Sequence changes in a nanobody against a Bacteroidota RNA-binding protein

The target is an RNA-binding protein from Bacteroidota, possibly a single domain of it: MDNRGNNQTTLKEALKAMLEHYKLKGKLNQSRIRHQWEEMMGPSIANYTRDIKLYQGKLFIIIDSAPLRQELSYGKEKIKRLLNEQLGEEAIQEVIIR

The starting nanobody, numbered sequentially along its chain, is: EVQLAESGGGLVEPGGSLRLSCAASGRVRRILDAGWGRQAPGKQRELVATITVDGIANYVDSVKGRFTISRDNAKNTVYLQMNSLKPEDTAVYYCNALAYLEEERTEHSWGQGTQVTVSS

Structure prediction before any mutation:
């Protein structure tokens, strides 16, 4: 009985399951970040927020107002800390205000 | 805590002009959307003019062409220029503003008001 082939199949299935877990966790974190953003900033800034995306540790916050983008950019390090604190993990490495 | 201080009210003859100011203080990074309301004796407070963070203004019909709302972002101040004043403009004028705070959150606030009286 060749355990080498069976071990490789089991390892590939385990890697696939881990990758699906991290993909789902990333989407859950993105959803949690959107909720926290709206709670933290209130409905008016949420109305200026066109989109929020988390991709490979980068949090993109798309803001439909040039002066608001500038003000939020001054606070982006604090925004990162507050959001990671609420998530309970360092899911965000960089905040990008666009 | 955001505090809004109105000034510039007073007594003026019909056809006259006044300029109201609303200065935000506290730990305010920026005024976002803001506006002016007014309340005449025995009446409900009504919205008069609004201005967005991008500077887009809106007015109620009764003041269009006579009133101009503006903002100075460097001073965290909102203005209402009132021209061609009429007795029916007599009211307490209140500033309201949504402020973005240094704590990375917002607070909506009203000022305490400034009296405008248009009378001969």
């Amino acid at each position: 009985m060749d355990n080498r082939g069976n071990n490789q199949t089991t390892l590939k299935e385990a890697l696939k399951a881990m990758l699906e877990h991290y993909k789902l966790k990333g989407k859950l974190n993105q959803s949690r970040i959107r909720h926290q953003w709206e709670e933290m900033m209130g409905p008016s800034i949420a109305n200026y927020t066109r989109d929020i995306k988390l991709y490979q540790g980068k949090l993109f916050i798309i803001i439909d107002s040039a002066p608001l983008r500038q003000e939020l950019s001054y606070g982006k390090e604090k925004i990162k800390r507050l959001l990671n604190e609420q998530l309970g993990e360092e899911a965000i490495q960089e905040v990008i205000i666009r | 805590e955001v505090q809004l201080a109105e000034s510039g009210g007073g007594l003026v003859e019909p056809g006259g002009s006044l300029r109201l100011s609303c200065a935000a203080s506290g730990r305010v990074r920026r005024i976002l959307d803001a506006g002016w309301g007014r309340q005449a004796p025995g009446k409900q407070r009504e919205l008069v003019a609004t201005i967005t963070v991008d500077g887009i203004a809106n007015y109620v019909d009764s003041v269009k062409g006579r009133f101009t709302i503006s903002r100075d972002n460097a001073k965290n101040t909102v203005y209402l220029q009132m021209n061609s004043l009429k007795p029916e403009d007599t009211a307490v004028y209140y500033c309201n503003a949504l402020a973005y705070l240094e704590e990375e959150r917002t607070e909506h606030s009203w000022g305490q008001g400034t009296q405008v009286t248009v009378s001969s």

All structures and all effects of sequence changes described here are computed predictions, not measurements.

1. For the binder carrying D33P in CDR1, predicted association with the target is disfavored relative to the starting sequence. Neither version settles into a reliable pose, so contacts cannot explain the difference. Proline removes a carboxylate and restricts the backbone, and either could matter. The starting design remains the parent sequence.

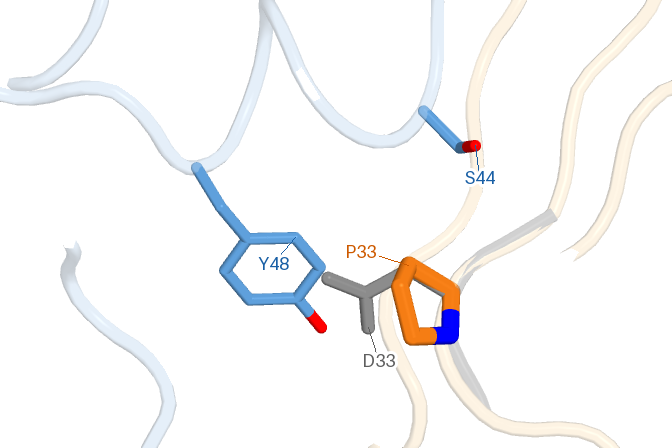
D33P near target Ser44 and Tyr48, with the old binder laid onto the new pose; in all close-ups the old side chain is gray, the new one orange and target residues blue. Dashes in these pictures mark polar contacts in a single prediction; the text counts only contacts that most of the models share.

2. With L98A in CDR3, the binder is predicted to grip the target better. A credible pose now emerges, in which Ala98 just grazes Ser44 on a target helix. So light a contact probably contributes little itself; more likely, removing leucine's bulk lets the surfaces approach. This candidate becomes the parent sequence.

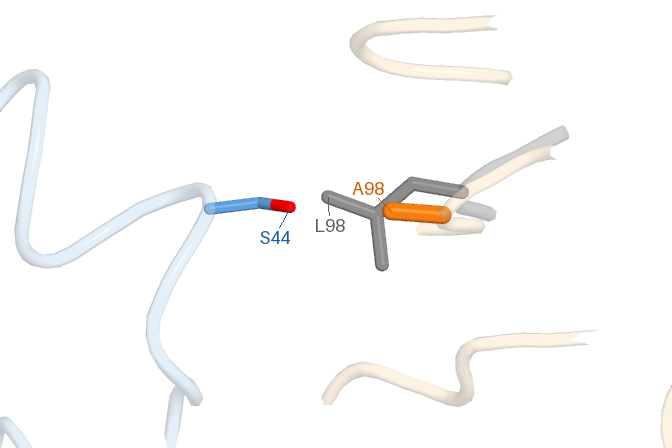
L98A beside target Ser44.

3. Judged against the parent sequence, the variant with D54H in CDR2 and T106I in CDR3 has a far looser predicted hold. In the parent, binder Asp54 hydrogen-bonds to target Ser65 and lies against Pro67, while binder Thr106 hydrogen-bonds to the backbone of target Met41 and touches Met41 and Ile45. The candidate has no dependable pose. Both polar anchors change at once, so the blame cannot be divided, and neither replacement is kept.

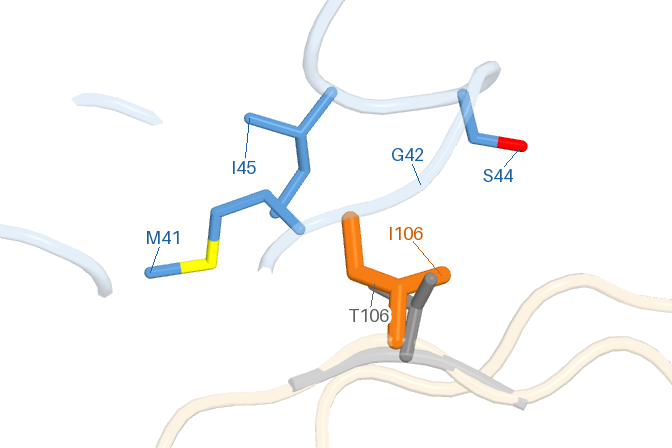
T106I near target Met41, Ser44 and Ile45, with the variant laid onto the parent's pose.

4. For the binder carrying E102R and E104D in CDR3, computed association is strongly disfavored. The parent's Glu102 only brushes target Lys78, but its Glu104 nestles against target Gly75, Lys78, Ile79 and Leu82. The candidate cannot be placed with confidence. Aspartate may be too short to cover that helical patch, and arginine brings positive charge near a lysine; either could be responsible. Both are dropped.

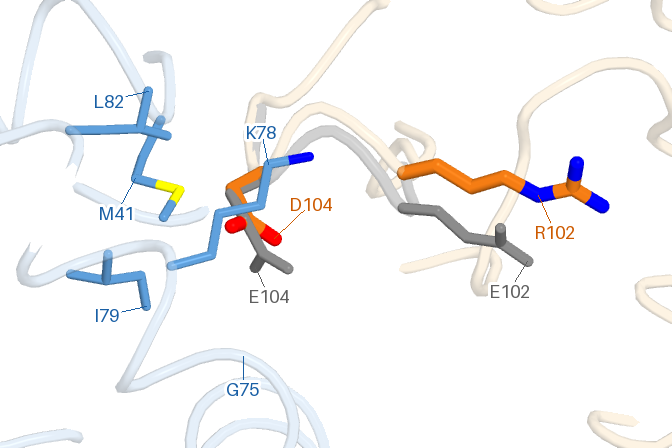
E104D and E102R near target Gly75, Lys78, Ile79 and Leu82, with the variant laid onto the parent's pose.

5. With T106W, the binder is expected to grip the target much worse, and its pose becomes uncertain. Threonine's small side chain fits against target Met41 and Ile45 and offers a hydroxyl to the Met41 backbone. Tryptophan lacks that hydroxyl and is probably too large for the space. Thr106 stays.

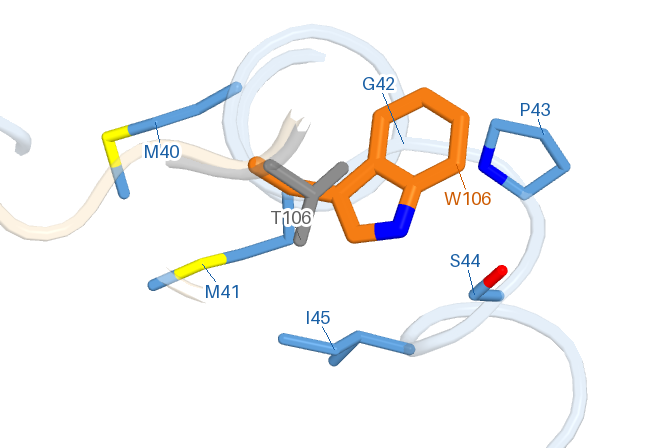
T106W near target Met41, Gly42, Ser44 and Ile45, with the variant laid onto the parent's pose.

6. Judged against the parent, the variant with R30I in CDR1 and E102L in CDR3 has a far firmer modelled hold. Binder Arg30 forms a salt bridge with target Glu71; Ile30 gives this up but rests against both Pro67 and Glu71. Leu102, like the glutamate before it, only skims target Lys78. Binder Leu32 gains target Leu68, while binder Arg29 loses Tyr74 and Asp54 loses Pro67. Better nonpolar contact around the target's Pro67 and Leu68 is a plausible cause, though this candidate cannot separate the replacements. Both enter the parent sequence.

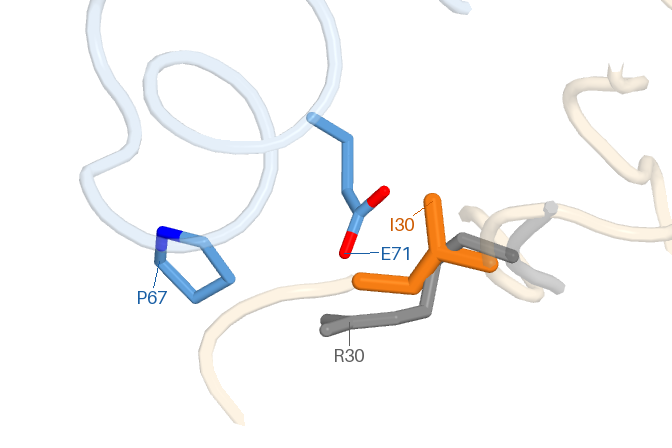
R30I beside target Pro67 and Glu71.

7. For the binder carrying E104K, predicted association is strongly disfavored. Old and new side chains both lie against target Lys78, and binder Arg29 even gains a salt bridge to target Glu71. The likely trouble is charge reversal, which sets one lysine beside another where an acid used to be. The parent keeps Glu104.

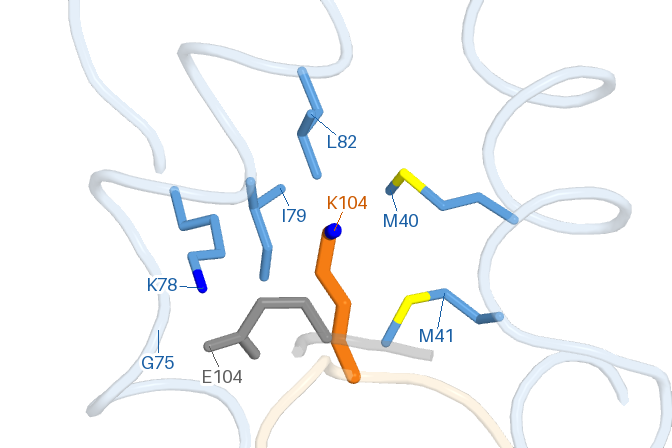
E104K among target Gly75, Lys78, Ile79 and Leu82.

8. With D33S in CDR1 and R105K in CDR3, the predicted grip is much worse, and no trustworthy pose remains. The parent's Asp33 touches and hydrogen-bonds to target Tyr48, whereas its Arg105 hardly reaches target Met40. Serine is shorter and uncharged, so it may miss the tyrosine. That makes D33S the likelier culprit, although it is not tested alone. Neither replacement is retained.

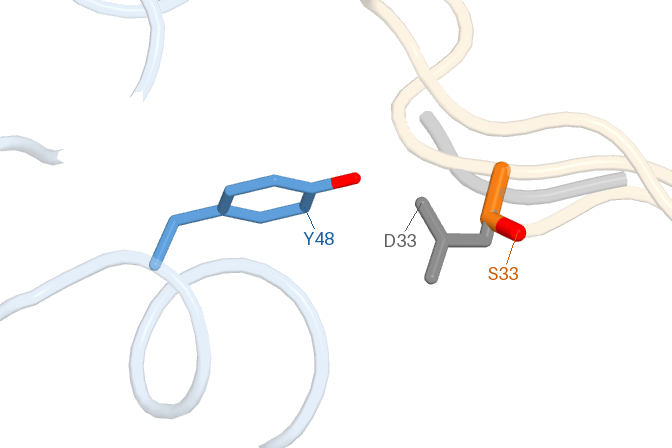
D33S near target Tyr48, with the variant laid onto the parent's pose.

9. Compared with the parent, the variant with A98Q and E104Y has a far looser computed hold. Binder Gln98 presses against target Ser44 and hydrogen-bonds to it, and Tyr104 reaches target Gly75 as well as Lys78. However, binder Leu32 loses target Leu68. The larger side chains may displace the nanobody, or the missing charge at 104 may be costly. New contacts do not guarantee a better interface, and the parent sequence stands.

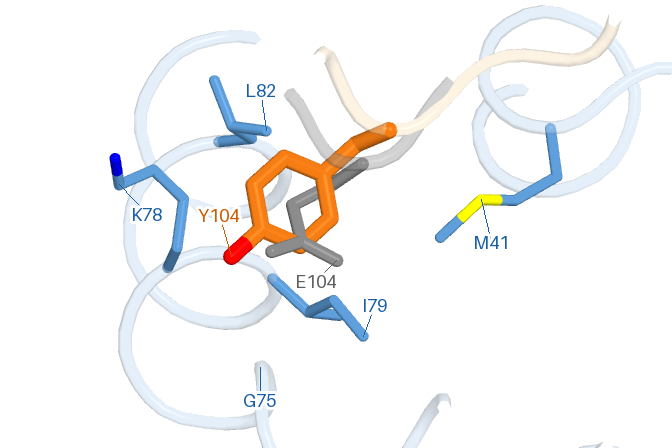
E104Y among target Gly75, Lys78, Ile79 and Leu82.

10. For the binder carrying R29Q in CDR1 and Y100Q in CDR3, predicted association is heavily disfavored, with no reliable pose. The parent's Arg29 sits lightly by target Glu71, Tyr74 and Gly75. Its Tyr100 bridges two target helices, touching Met41 and Ile45 on one and Glu71 and Leu72 on the other. Glutamine probably cannot match the ring on this largely hydrophobic surface, though losing the arginine may also contribute. Both replacements are discarded.

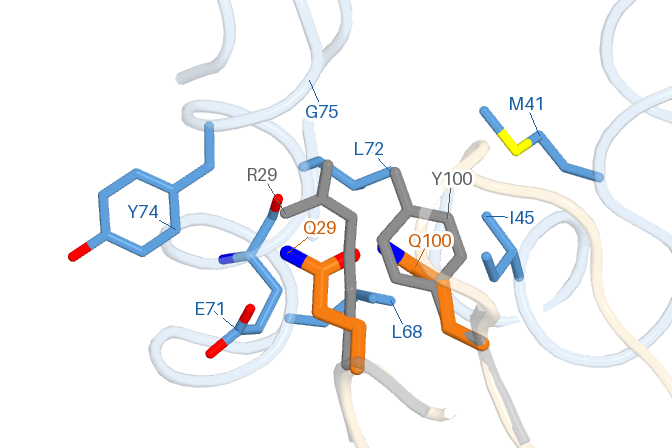
Y100Q and R29Q near target Met41, Ile45, Glu71, Leu72 and Tyr74, with the variant laid onto the parent's pose.

11. With A99V in CDR3, the binder is predicted to grip the target better. Neither alanine nor valine makes lasting contact with the target. Yet neighboring Tyr100 now reaches target Leu68, and binder Arg29 settles against target Glu71 and Tyr74. The effect seems indirect: a branched side chain may steady the loop that presents the tyrosine. Val99 joins the parent sequence.

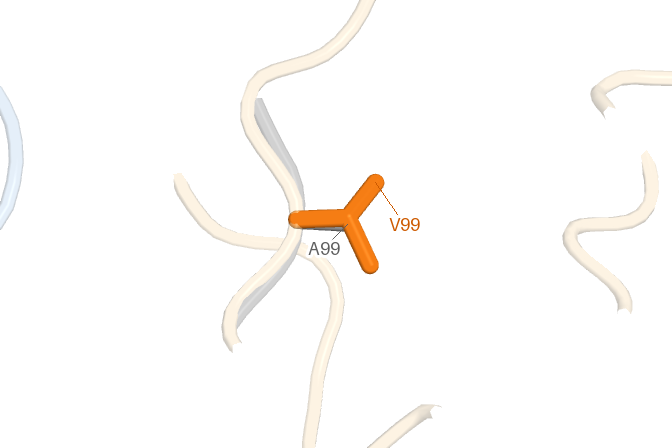
A99V, with no target residue close enough to be drawn.

12. Judged against the parent, the variant with L102F and R105V in CDR3 has a much looser expected hold. Two marginal positions become more engaged: binder Phe102 meets target Tyr74, and Val105 meets target Met41 and Ile45. Binder Arg29 and Glu103 also form salt bridges with target Glu71 and Lys78, respectively. But binder Leu32 loses target Ser44 and Ile45, and Arg29 loses Tyr74. The CDR3 gains apparently come at the expense of CDR1's seating. Neither replacement is carried forward.

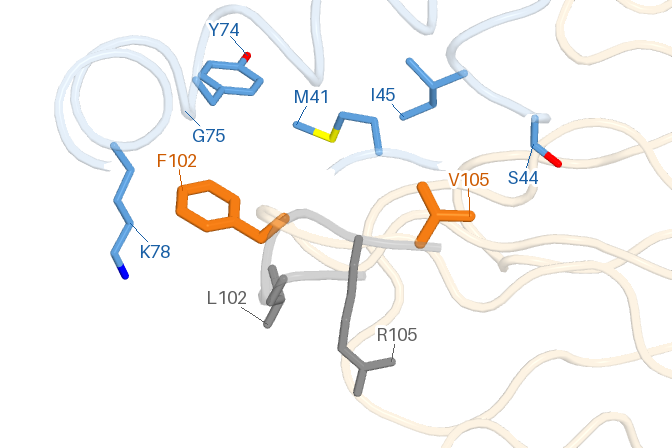
R105V and L102F near target Met41, Ile45, Tyr74 and Lys78, with the old binder laid onto the new pose.

13. For the binder carrying T52N in CDR2 and E104L, modelled association is strongly disfavored. Binder position 52 only grazes target Tyr48 either way. The parent's Glu104 spans target Gly75, Lys78, Ile79 and Leu82, while leucine retains just Lys78 and Ile79. Binder Arg29 also loses target Glu71 and Tyr74, and Tyr100 loses Leu68. The patch may need glutamate's reach and charge together, though T52N could share the blame. The parent is unchanged.

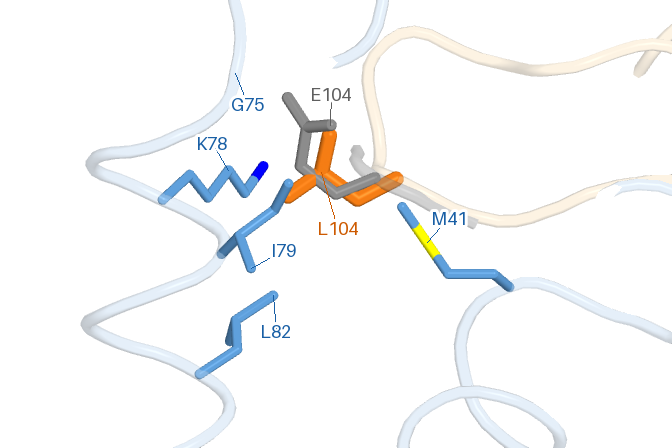
E104L among target Gly75, Lys78, Ile79 and Leu82.

14. With I30R, which restores the original residue, the predicted grip is much worse. The salt bridge to target Glu71 returns, but position 30 leaves target Pro67, which binder Asp54 touches instead. Binder Leu32 loses target Ser44 and Leu68, and the backbone of binder Val53 loses its hydrogen bond to target Tyr48. This isolates one half of candidate 6: isoleucine is preferred, probably because a compact hydrophobe seats the loop better than an exposed ion pair does. Ile30 stays.

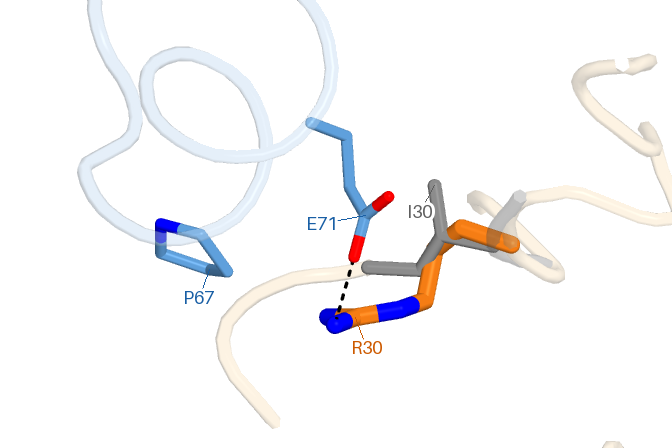
I30R beside target Pro67 and Glu71.

15. Set against the parent, the R29N variant has a far looser predicted hold. Binder Arg29 lies along target Glu71 and Tyr74, whereas the shorter, neutral asparagine scarcely reaches Glu71. Binder Tyr100 also loses target Leu68, and Glu104 loses Gly75. Arginine's length, and perhaps its charge near the glutamate, appears to support the fit along this helix. Arg29 is retained.

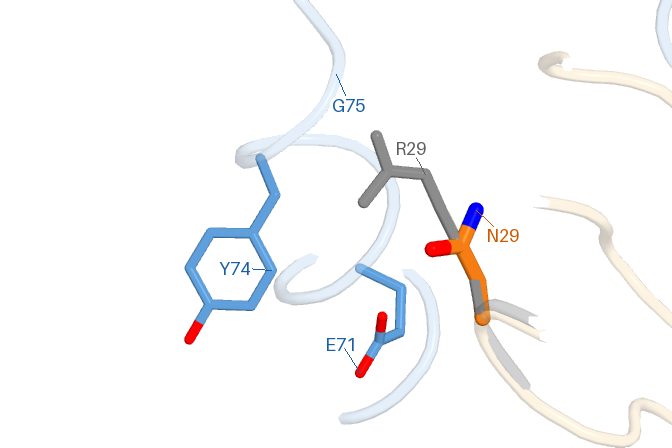
R29N near target Glu71, Tyr74 and Gly75.

16. For the binder carrying I30N and A98L, computed association is strongly disfavored, and the pose is no longer dependable. Asparagine puts a polar group where binder Ile30 covers target Pro67 and Glu71, and leucine restores bulk beside target Ser44. Their shares are unknown, but each undoes a feature favored on its own, in candidates 14 and 2. Both are dropped.

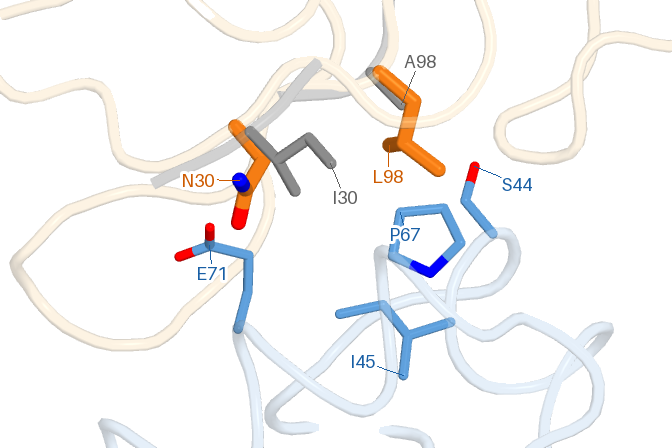
A98L and I30N near target Ser44, Ile45, Pro67 and Glu71, with the variant laid onto the parent's pose.

17. With D54N, the binder is predicted to grip the target about the same. Asn54 preserves the contact and hydrogen bond with Ser65 in a target loop and adds a hydrogen bond to the backbone of target Asp64. Meanwhile, binder Val53 loses its backbone bond to target Tyr48. Size and hydrogen bonding seem to matter more here than charge. With no clear gain, the parent keeps Asp54.

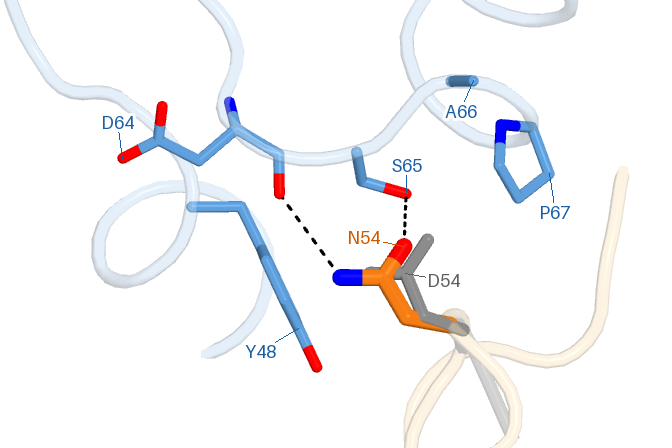
D54N near target Tyr48, Asp64 and Ser65.

18. Judged against the parent, the variant with T106I alone has a far looser predicted hold. Ile106 still touches target Met41 and Ile45, but it cannot hydrogen-bond to the Met41 backbone, and binder Leu32 loses target Leu68. Since isoleucine and tryptophan both fare poorly, threonine's hydroxyl and modest size are probably what this site needs. Thr106 remains.

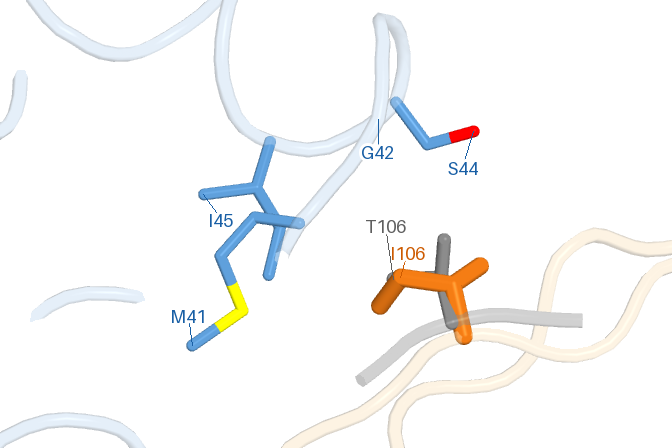
T106I near target Met41, Gly42, Ser44 and Ile45.

The best design overall is candidate 11, which carries R30I, L98A, A99V and E102L. It has a confidently modelled interface and is predicted to bind far better than the start.

Its sequence is: EVQLAESGGGLVEPGGSLRLSCAASGRVRIILDAGWGRQAPGKQRELVATITVDGIANYVDSVKGRFTISRDNAKNTVYLQMNSLKPEDTAVYYCNAAVYLLEERTEHSWGQGTQVTVSS

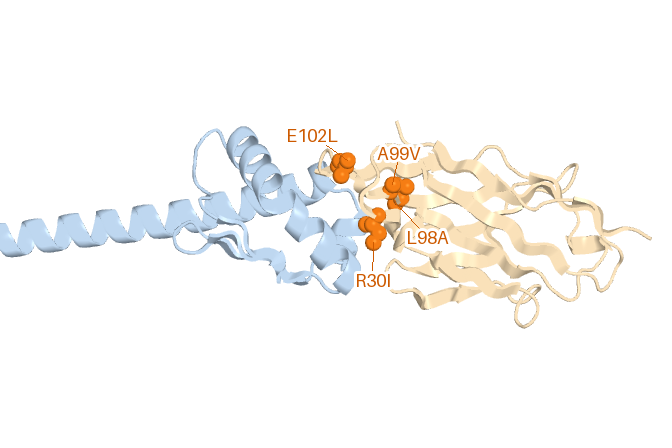
The whole final complex, with the target pale blue, the binder pale orange and side chains that differ from the start as orange spheres.

The predictions favor a binder that covers the target's hydrophobic helical face. An aromatic Tyr100 spans target Met41, Ile45, Leu68, Glu71 and Leu72. Beside it, the binder's aliphatic Leu32 meets target Ser44, Ile45 and Leu68, and its Ile30 covers Pro67 and Glu71. A small residue at binder position 98 appears to leave room for this approach, while valine at 99 helps without touching the target.

Around that center, the models favor well-fitted polar residues. Binder Thr106 hydrogen-bonds to the target's Met41 backbone, and binder Asp33 and the Val53 backbone bond to target Tyr48. Aspartate or asparagine at binder position 54 suits target Ser65. Long charged side chains complete the rim: binder Arg29 along target Glu71 and Tyr74, and binder Glu104 across target Gly75, Lys78, Ile79 and Leu82.

The predictions argue against bulk at binder position 98, arginine at 30, a shorter neutral residue at 29, positive charge at 104 and larger hydrophobes at 106. They also disfavor extra salt bridges or peripheral contacts that come at the cost of seating Leu32 and Tyr100 on the target's helices.